Q: How does an antibody grip a mostly helical surface where aromatic and aliphatic side chains lie beside a charged arginine? That is the problem posed by this glutaredoxin from Cyanobacteriota.

The target: MLDFLNPLLNRHPERVKANVELYTWQTCPYCIRAKILLWWKGVNFTEYKIDGDAAARAKMAERANGRRTVPQIFINNQHIGGCDDLYQLDTQSQLDPLLAQAAI

The starting Fv: VH: QVQLVQSGAEVKKPGASVKVSCKASGYTFTRHVMNWVRQATGQGLEWMGWISPDSGRTGYAQKFQGRVTMTRNTSISTAYMELSSLRSEDTAVYYCARDVTPPPWLAFDYWGQGTTVTVSS VL: QSVLTQPPSVSAAPGQKVTISCSGSSSNIGRGFVSWYQQLPGTAPKLLIYDDNKRRSGIPDRFSGSKSGTSATLGITGLQTGDEADYYCGTLDSSNLFTAVFGGGTKLTVL

Backbone model:
């Protein structure tokens, strides 16, 4: 248990059980930065590239509580938010526990 | 208070290997990626790769793939860069540089003093 | 191919303003965040600017950074003789995932 909660063990793909999804643009630096953190955690995420697709952006916004910016991140269908929201969870030691929870 | 202290200058012959150390202090060693950057005399900066002190995972620039090995010893907060099959064009100052964040953002807020490696026949 | 291009040298008188450009591509500057480094003679590089336009703590506000498209600019106002140095831009290169690239460097001379 202590090793599981130890933040020094952040790069352990065997501890990632969650289903993670991102909506992105290829040209978005914050999208790249969000993917870097998830890769760093060992996450095999699903990416939806929606560059220039207004219908896809509208569908994203419906799921993202009205937010229309990218990235938008979902962990086990829970809306996490954007890049800054993801990094804040990690700074608060809340991201690793979320990633360790299996999808229901 | 963050400090990166590197090992002393080295003189090597072509074909040899060199291993440079970088001892970190003033921060939690495992929370920041360590990068290695070199600079030949009168030349620009050349990124070589990074190591995660937490996991030991690495990412190398393609130019150095197969010749560079980056390691660490977390118990003494020290990172290492070893370059093999040395040539005269490997003569440079070698720097360790700390990434600002645990993931590799590739923005380096603290640098070691540099280690001069001279490769001469 | 991904190359960050800087002018080899720039010069200006004390008290004046200078800009240093850094030109790249959509795979590096266009998708990444730009950092700027100052290297005084005989010393290690020092981070000035990160995230395109954010000054590192302790850097005077006469240093500024900006980015537009695939180009970045370092601005220095109120030039001092102590600003004579080499200046490098750097960023992530997303075409070779998680690799760093630097510009060739710009020598600033204060005349």
């Amino acid at each position: 248990m202590l090793d599981f909660l130890n933040p020094l063990l952040n790069r352990h793909p065997e501890r990632v059980k969650a289903n993670v999804e991102l909506y992105t643009w290829q040209t978005c630096p914050y999208c790249i930065r969000a993917k870097i953190l998830l890769w760093w955690k060992g996450v095999n995420f699903t990416e939806y590239k929606i560059d220039g697709d207004a219908a896809a952006r509208a569908k994203m916004a419906e799921r993202a509580n009205g937010r229309r910016t990218v990235p938008q991140i979902f962990i086990n269908n829970q809306h996490i938010g954007g890049c800054d929201d993801l990094y804040q969870l990690d700074t608060q030691s809340q991201l690793d526990p979320l990633l360790a929870q299996a999808a229901i | 208070q963050v400090q990166l202290v590197q090992s002393g200058a080295e003189v090597k012959k072509p074909g040899a290997s060199v291993k440079v150390s970088c001892k970190a202090s003033g921060y939690t060693f495992t929370r920041h990626v360590m990068n290695w950057v070199r600079q030949a005399t009168g030349q620009g900066l050349e990124w070589m790769g990074w190591i995660s002190p937490d996991s030991g995972r690495t990412g190398y620039a393609q130019k150095f793939q197969g010749r560079v090995t980056m390691t660490r010893n977390t118990s003494i907060s020290t990172a290492y860069m070893e370059l093999s099959s040395l040539r005269s064009e490997d003569t440079a100052v070698y720097y360790c540089a700390r990434d600002v964040t645990p993931p590799p953002w590739l923005a380096f807020d603290y640098w070691g003093q540099g280690t001069t490696v001279t490769v001469s026949s | 191919q991904s190359v960050l291009t800087q002018p080899p040298s720039v010069s200006a008188a004390p008290g004046q303003k200078v800009t240093i450009s850094c030109s790249g591509s959509s795979s590096n500057i266009g998708r990444g965040f730009v950092s700027w480094y100052q290297q005084l003679p005989g010393t290690a590089p020092k981070l000035l600017i990160y995230d395109d336009n954010k000054r590192r703590s302790g850097i005077p506000d006469r240093f500024s950074g900006s980015k537009s498209g695939t180009s970045a600019t370092l601005g220095i106002t109120g030039l001092q003789t102590g600003d004579e140095a080499d200046y490098y831009c750097g960023t992530l290169d997303s075409s070779n995932l998680f690799t760093a690239v630097f510009g060739g460097g710009t020598k600033l001379t204060v005349l």

A: Every structure here is a model of the complex, and every outcome is predicted from such models, not measured. HC and LC mark the binder's heavy and light chains, each numbered sequentially. Initially, HC CDR-H3 lies against target Arg33, Ile36, Leu37 and Trp40, while LC Asp51 forms a salt bridge with that arginine.

Q: HC Arg57 in CDR-H2 grazes target Arg11, and HC Pro104 in CDR-H3 rests on target Trp40. What does HC R57E+P104S do?

A: Predicted affinity is lower, so the start remains the template, the design on which mutants are built. No reliable pose emerges. Serine may give up nonpolar contact, but the two substitutions cannot be separated.

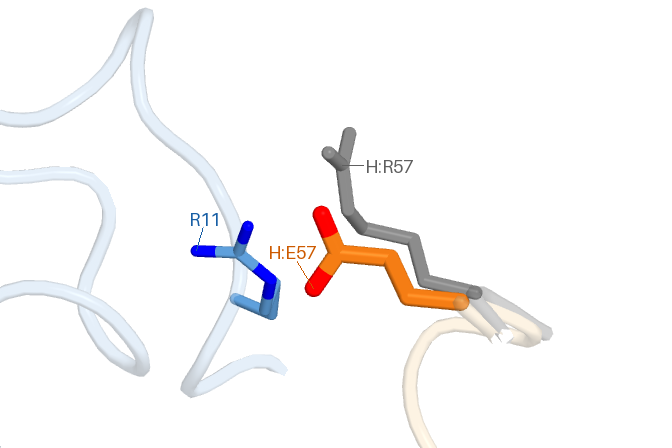
HC R57E overlaid on the template's pose near target Arg11, with the old side chain gray, the new one orange and the target's residues blue. Throughout, dashed lines are the polar contacts of just the one model drawn; the description keeps to bonds found in a majority of the models.

Q: HC Pro103 contacts target Ile36, Leu37 and Trp40. What about changing it along with its neighbor, in HC P103Q+P104R?

A: This is predicted to diminish binding greatly, and the mutant cannot be placed with confidence. Two long polar side chains probably suit this hydrophobic patch poorly.

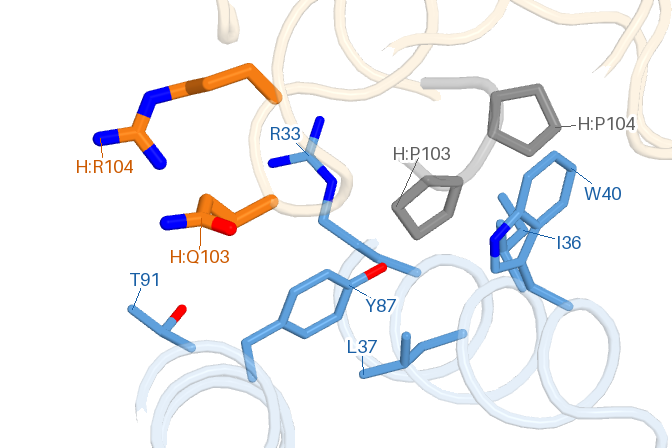
HC P103Q+P104R overlaid on the template's pose, with target Ile36, Leu37 and Trp40.

Q: And HC R57K alone, at that glancing contact with target Arg11?

A: Predicted affinity is about the same, and the template stays. Lysine skims target Leu9, Asn10 and Arg11, while HC Thr101 gains contact with target Tyr87. In this setting, either cation seems to serve.

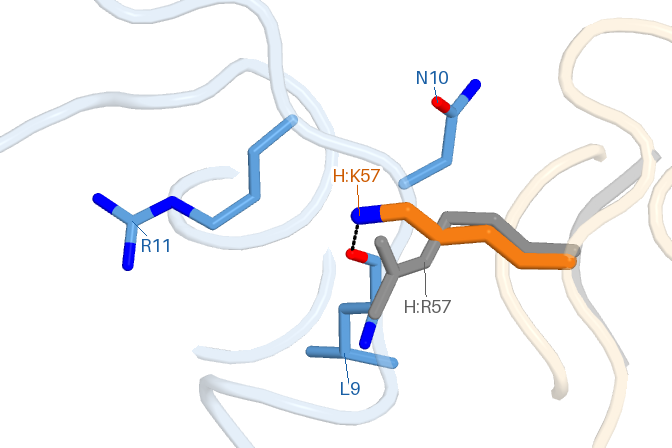
HC R57K near target Leu9, Asn10 and Arg11, with the template overlaid on the new pose.

Q: What if HC P104F replaces the proline on target Trp40 with an aromatic side chain?

A: Predicted affinity is higher, and this mutant becomes the template. Phenylalanine contacts target Ile36 instead, so its reach toward another nonpolar surface may help in this version of the loop.

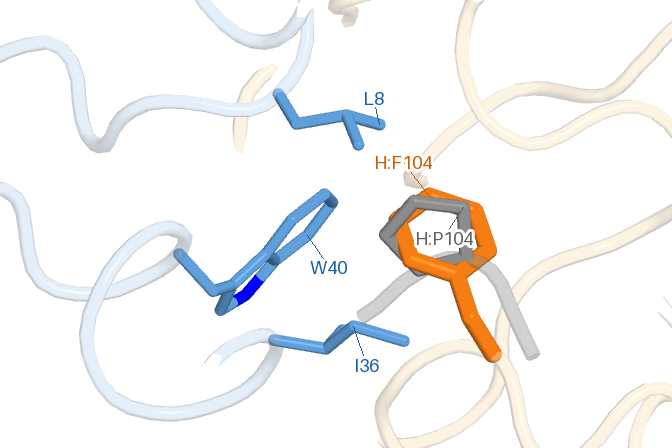
HC P104F with target Leu8, Ile36 and Trp40.

Q: Nearby, HC Pro102 only brushes target Tyr87. How does HC P102I fare?

A: It is predicted to boost binding and is carried forward. Isoleucine settles against target Trp40, plausibly covering part of the indole with its branched hydrocarbon.

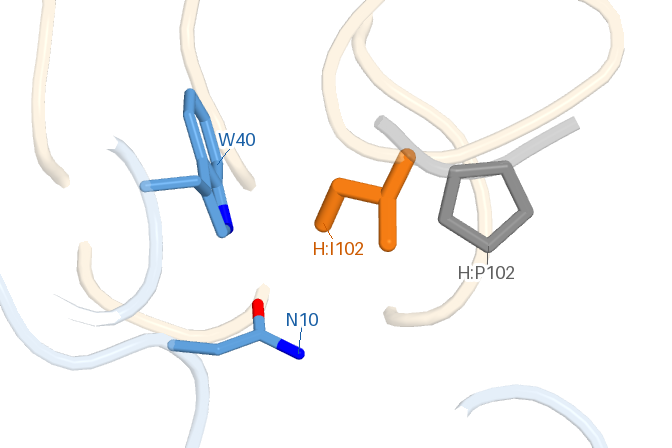
HC P102I with target Asn10 and Trp40.

Q: HC Pro103 now touches target Ile36, Leu37, Trp40 and Tyr87. What happens with HC P103W?

A: Predicted affinity is far lower. The pose shifts, the new tryptophan misses target Ile36, and HC Ile102 loses target Trp40. The space probably cannot accommodate so large a ring.

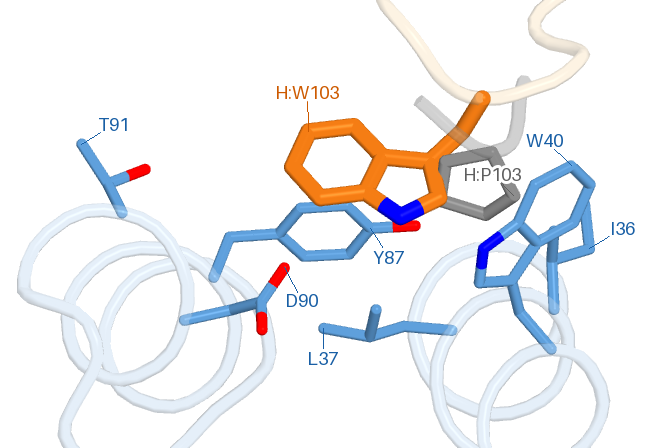
HC P103W with target Ile36, Leu37, Trp40 and Tyr87.

Q: HC Asp54 in CDR-H2 has no consistent contact with the target. What about HC D54Y?

A: It is predicted to diminish binding sharply. Tyrosine finds no lasting partner either, though the pose moves. The contacts do not explain the loss.

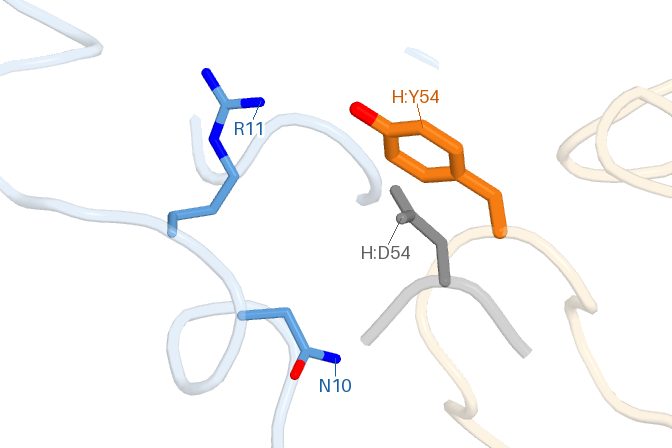
HC D54Y with target Asn10 and Arg11.

Q: In CDR-L3, LC Phe98 lies against target Ile36, Trp39 and Trp40. What follows from LC F98A?

A: Lower predicted affinity. The binder shifts, and alanine merely grazes target Phe4. A methyl group presumably cannot cover the nonpolar surface that the ring spans.

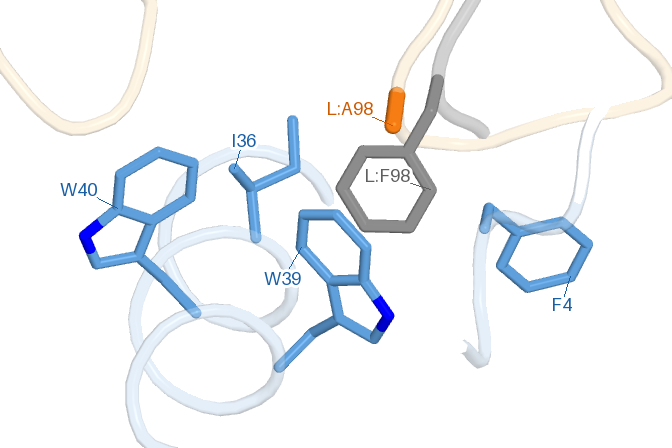
LC F98A with target Phe4, Ile36, Trp39 and Trp40.

Q: LC Gly32 in CDR-L1 lightly touches target Pro29, and LC Leu97 in CDR-L3 skims target Ile32 and Ile36. What does LC G32V+L97P give?

A: Predicted affinity is higher, and both substitutions enter the template. Valine brushes target Pro29 and Ile32, proline sits against target Phe4, and LC Arg31 regains a hydrogen bond to the backbone of target Gln26. Added packing or stiffer loops could contribute, but neither substitution can be credited alone.

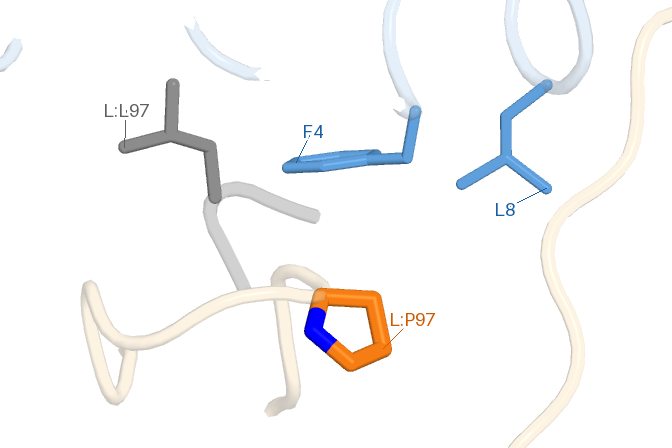
LC L97P near target Phe4 and Leu8, with the previous template overlaid on the new pose.

Q: HC Trp105 in CDR-H3 leans on target Arg33 and Tyr87. How about HC W105E?

A: Predicted affinity is much lower, with no dependable pose. Although glutamate could in principle pair with arginine, its charge apparently cannot replace the broad indole surface.

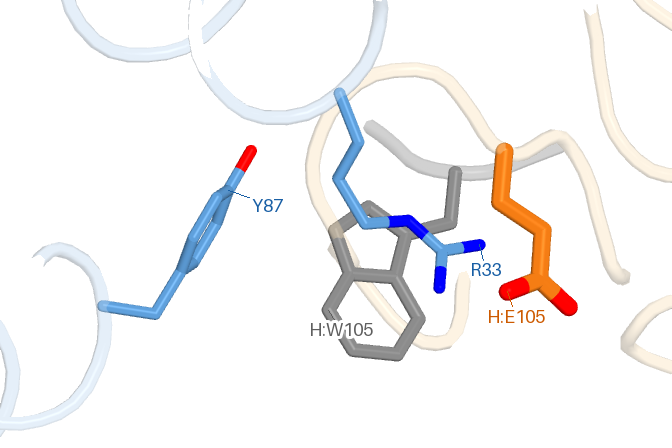
HC W105E overlaid on the template's pose, with target Arg33 and Tyr87.

Q: And HC W105L + LC R31V? Besides its hydrogen bond, that CDR-L1 arginine contacts target Thr27 and Ile32.

A: The pair is predicted to diminish binding. Leucine keeps target Arg33 but loses Tyr87, and valine retains only target Thr27. Either smaller side chain, or both, could be responsible.

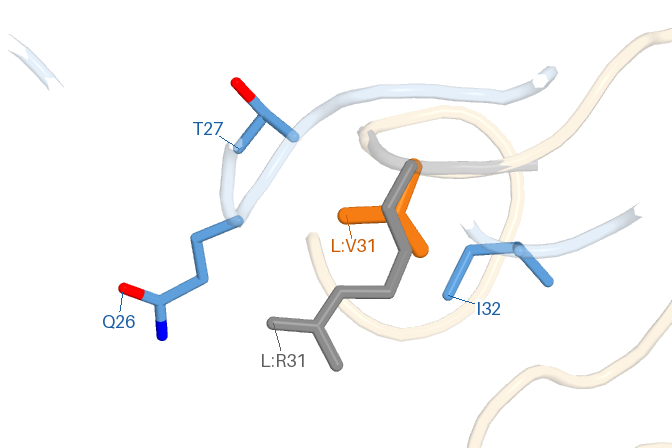
LC R31V with target Gln26, Thr27 and Ile32.

Q: In the current template, HC Arg57 rests on target Trp40 and hydrogen-bonds to its backbone. What does HC R57K do here?

A: This time predicted affinity is lower. Lysine makes no persistent contact. The earlier neutral swap probably matters now because the arginine has an interaction that lysine fails to reproduce.

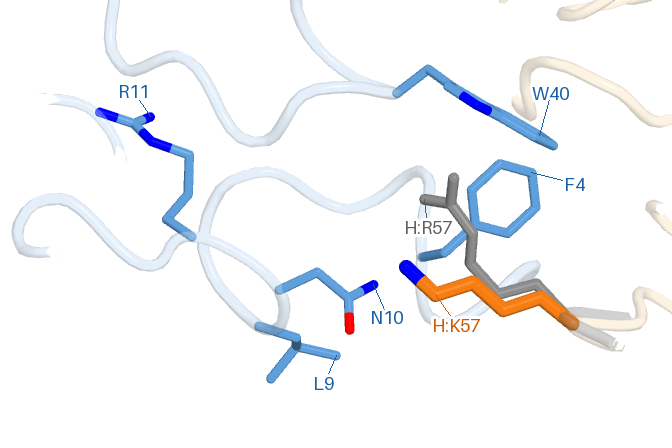
HC R57K with target Asn10, Arg11 and Trp40.

Q: HC Phe104 still contacts target Ile36. What if HC F104P puts the proline back?

A: The reversal is predicted to boost binding and becomes the template. Proline again meets target Trp40. Since HC Ile102, LC Val32 and LC Pro97 have arrived in between, the preference here likely depends on the surrounding loops.

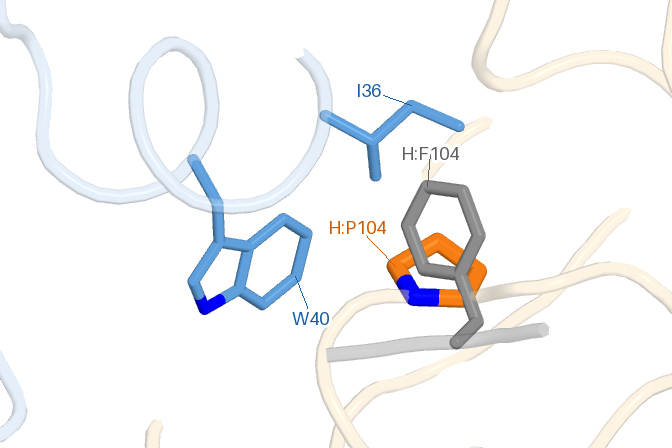
HC F104P with target Ile36 and Trp40.

Q: What about HC R57I+P103K? Both old residues touch target Trp40, and the proline also meets target Ile36, Leu37 and Tyr87.

A: Predicted affinity is far lower. Isoleucine lies against target Leu8 and Leu9, without the backbone hydrogen bond. Lysine forms a salt bridge with target Asp90 but loses Tyr87, and HC Ile102 comes off target Trp40. The new charge pair seemingly cannot repay these combined losses.

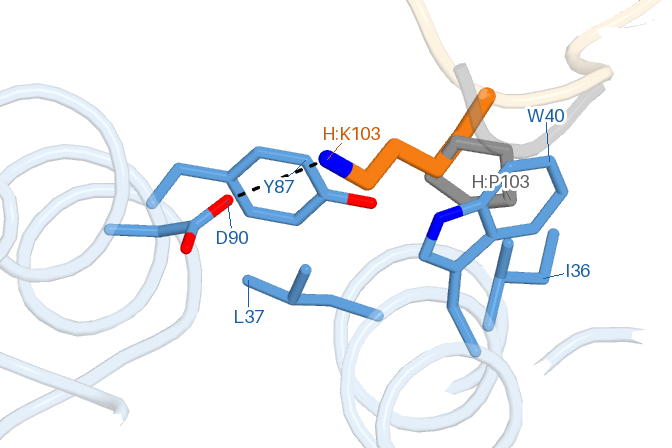
HC P103K with target Trp40, Tyr87 and Asp90.

Q: HC Ala107 in CDR-H3 has no regular partner on the target. How does HC A107I compare?

A: Its predicted affinity is higher, so it joins the template. Isoleucine only just reaches target Arg33, which explains little. It may instead support the loop's shape.

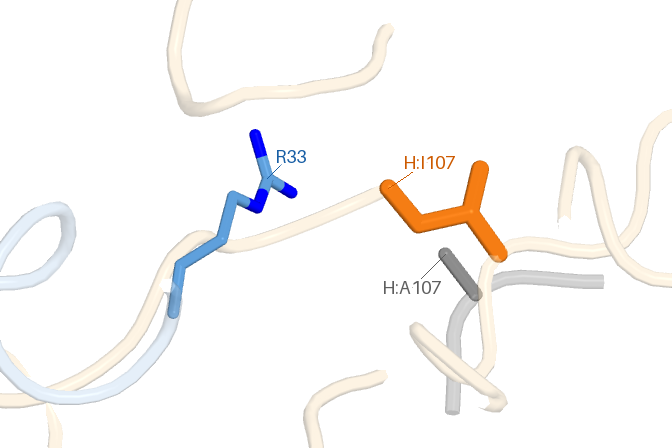
HC A107I with target Arg33.

Q: LC Ser95 in CDR-L3 grazes target Phe4. What comes of LC S95R?

A: Predicted binding is essentially unchanged, and serine stays. Arginine makes the same faint contact, suggesting a position at the rim of the interface.

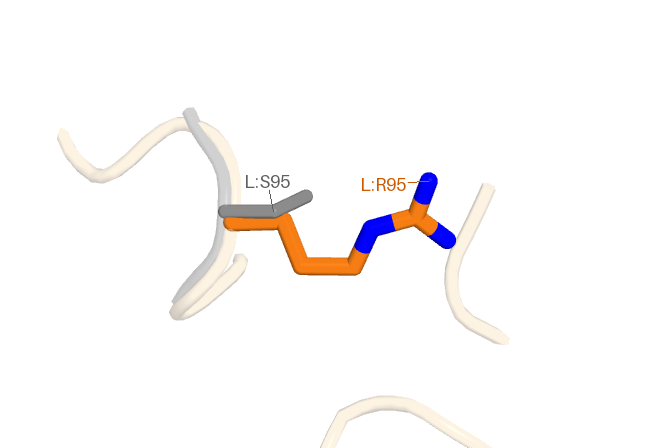
LC S95R, with no target residue close enough to draw.

Q: Which design ranks highest overall?

A: The one carrying HC P102I+A107I and LC G32V+L97P. Its predicted affinity is far higher than the start's, and its interface is modeled with confidence.

Its sequence: VH: QVQLVQSGAEVKKPGASVKVSCKASGYTFTRHVMNWVRQATGQGLEWMGWISPDSGRTGYAQKFQGRVTMTRNTSISTAYMELSSLRSEDTAVYYCARDVTIPPWLIFDYWGQGTTVTVSS VL: QSVLTQPPSVSAAPGQKVTISCSGSSSNIGRVFVSWYQQLPGTAPKLLIYDDNKRRSGIPDRFSGSKSGTSATLGITGLQTGDEADYYCGTLDSSNPFTAVFGGGTKLTVL

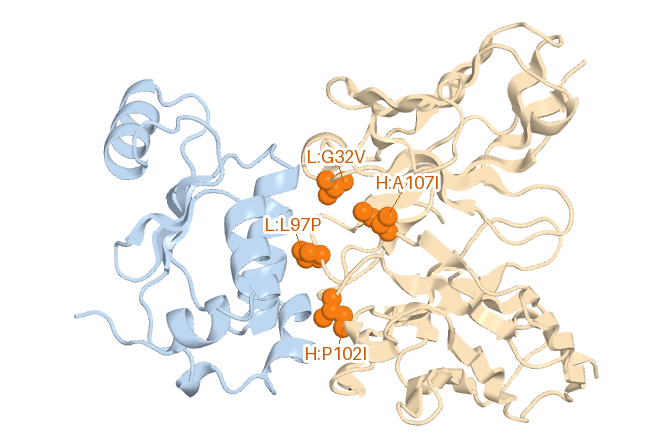
The whole final complex, with the target pale blue, the binder pale orange and the side chains that differ from the start as orange spheres.

Q: What, then, does this target want from a binder?

A: The predictions favor close nonpolar packing around target Ile36 and Trp40, supplied by a branched HC Ile102, a compact HC Pro103, an aromatic LC Phe98 and, in this setting, HC Pro104. HC Trp50 also lies on target Trp40, and HC Arg57 is preferred to lysine once it reaches that residue's backbone. Around target Arg33, they favor the large ring of HC Trp105, alongside LC Phe33 and the LC Asp51 salt bridge, though no mutant tests those two. HC Ile107 is favored too, as is the pairing of LC Val32 with LC Pro97, whose ring finally touches target Phe4, Ile32, Ile36 and Trp39.

They disfavor bulk at HC 103, an acid at HC 105, tyrosine at HC 54 and trimming LC Phe98 to alanine. Long polar side chains at HC 103 also look unfavorable, though they appear only in double mutants.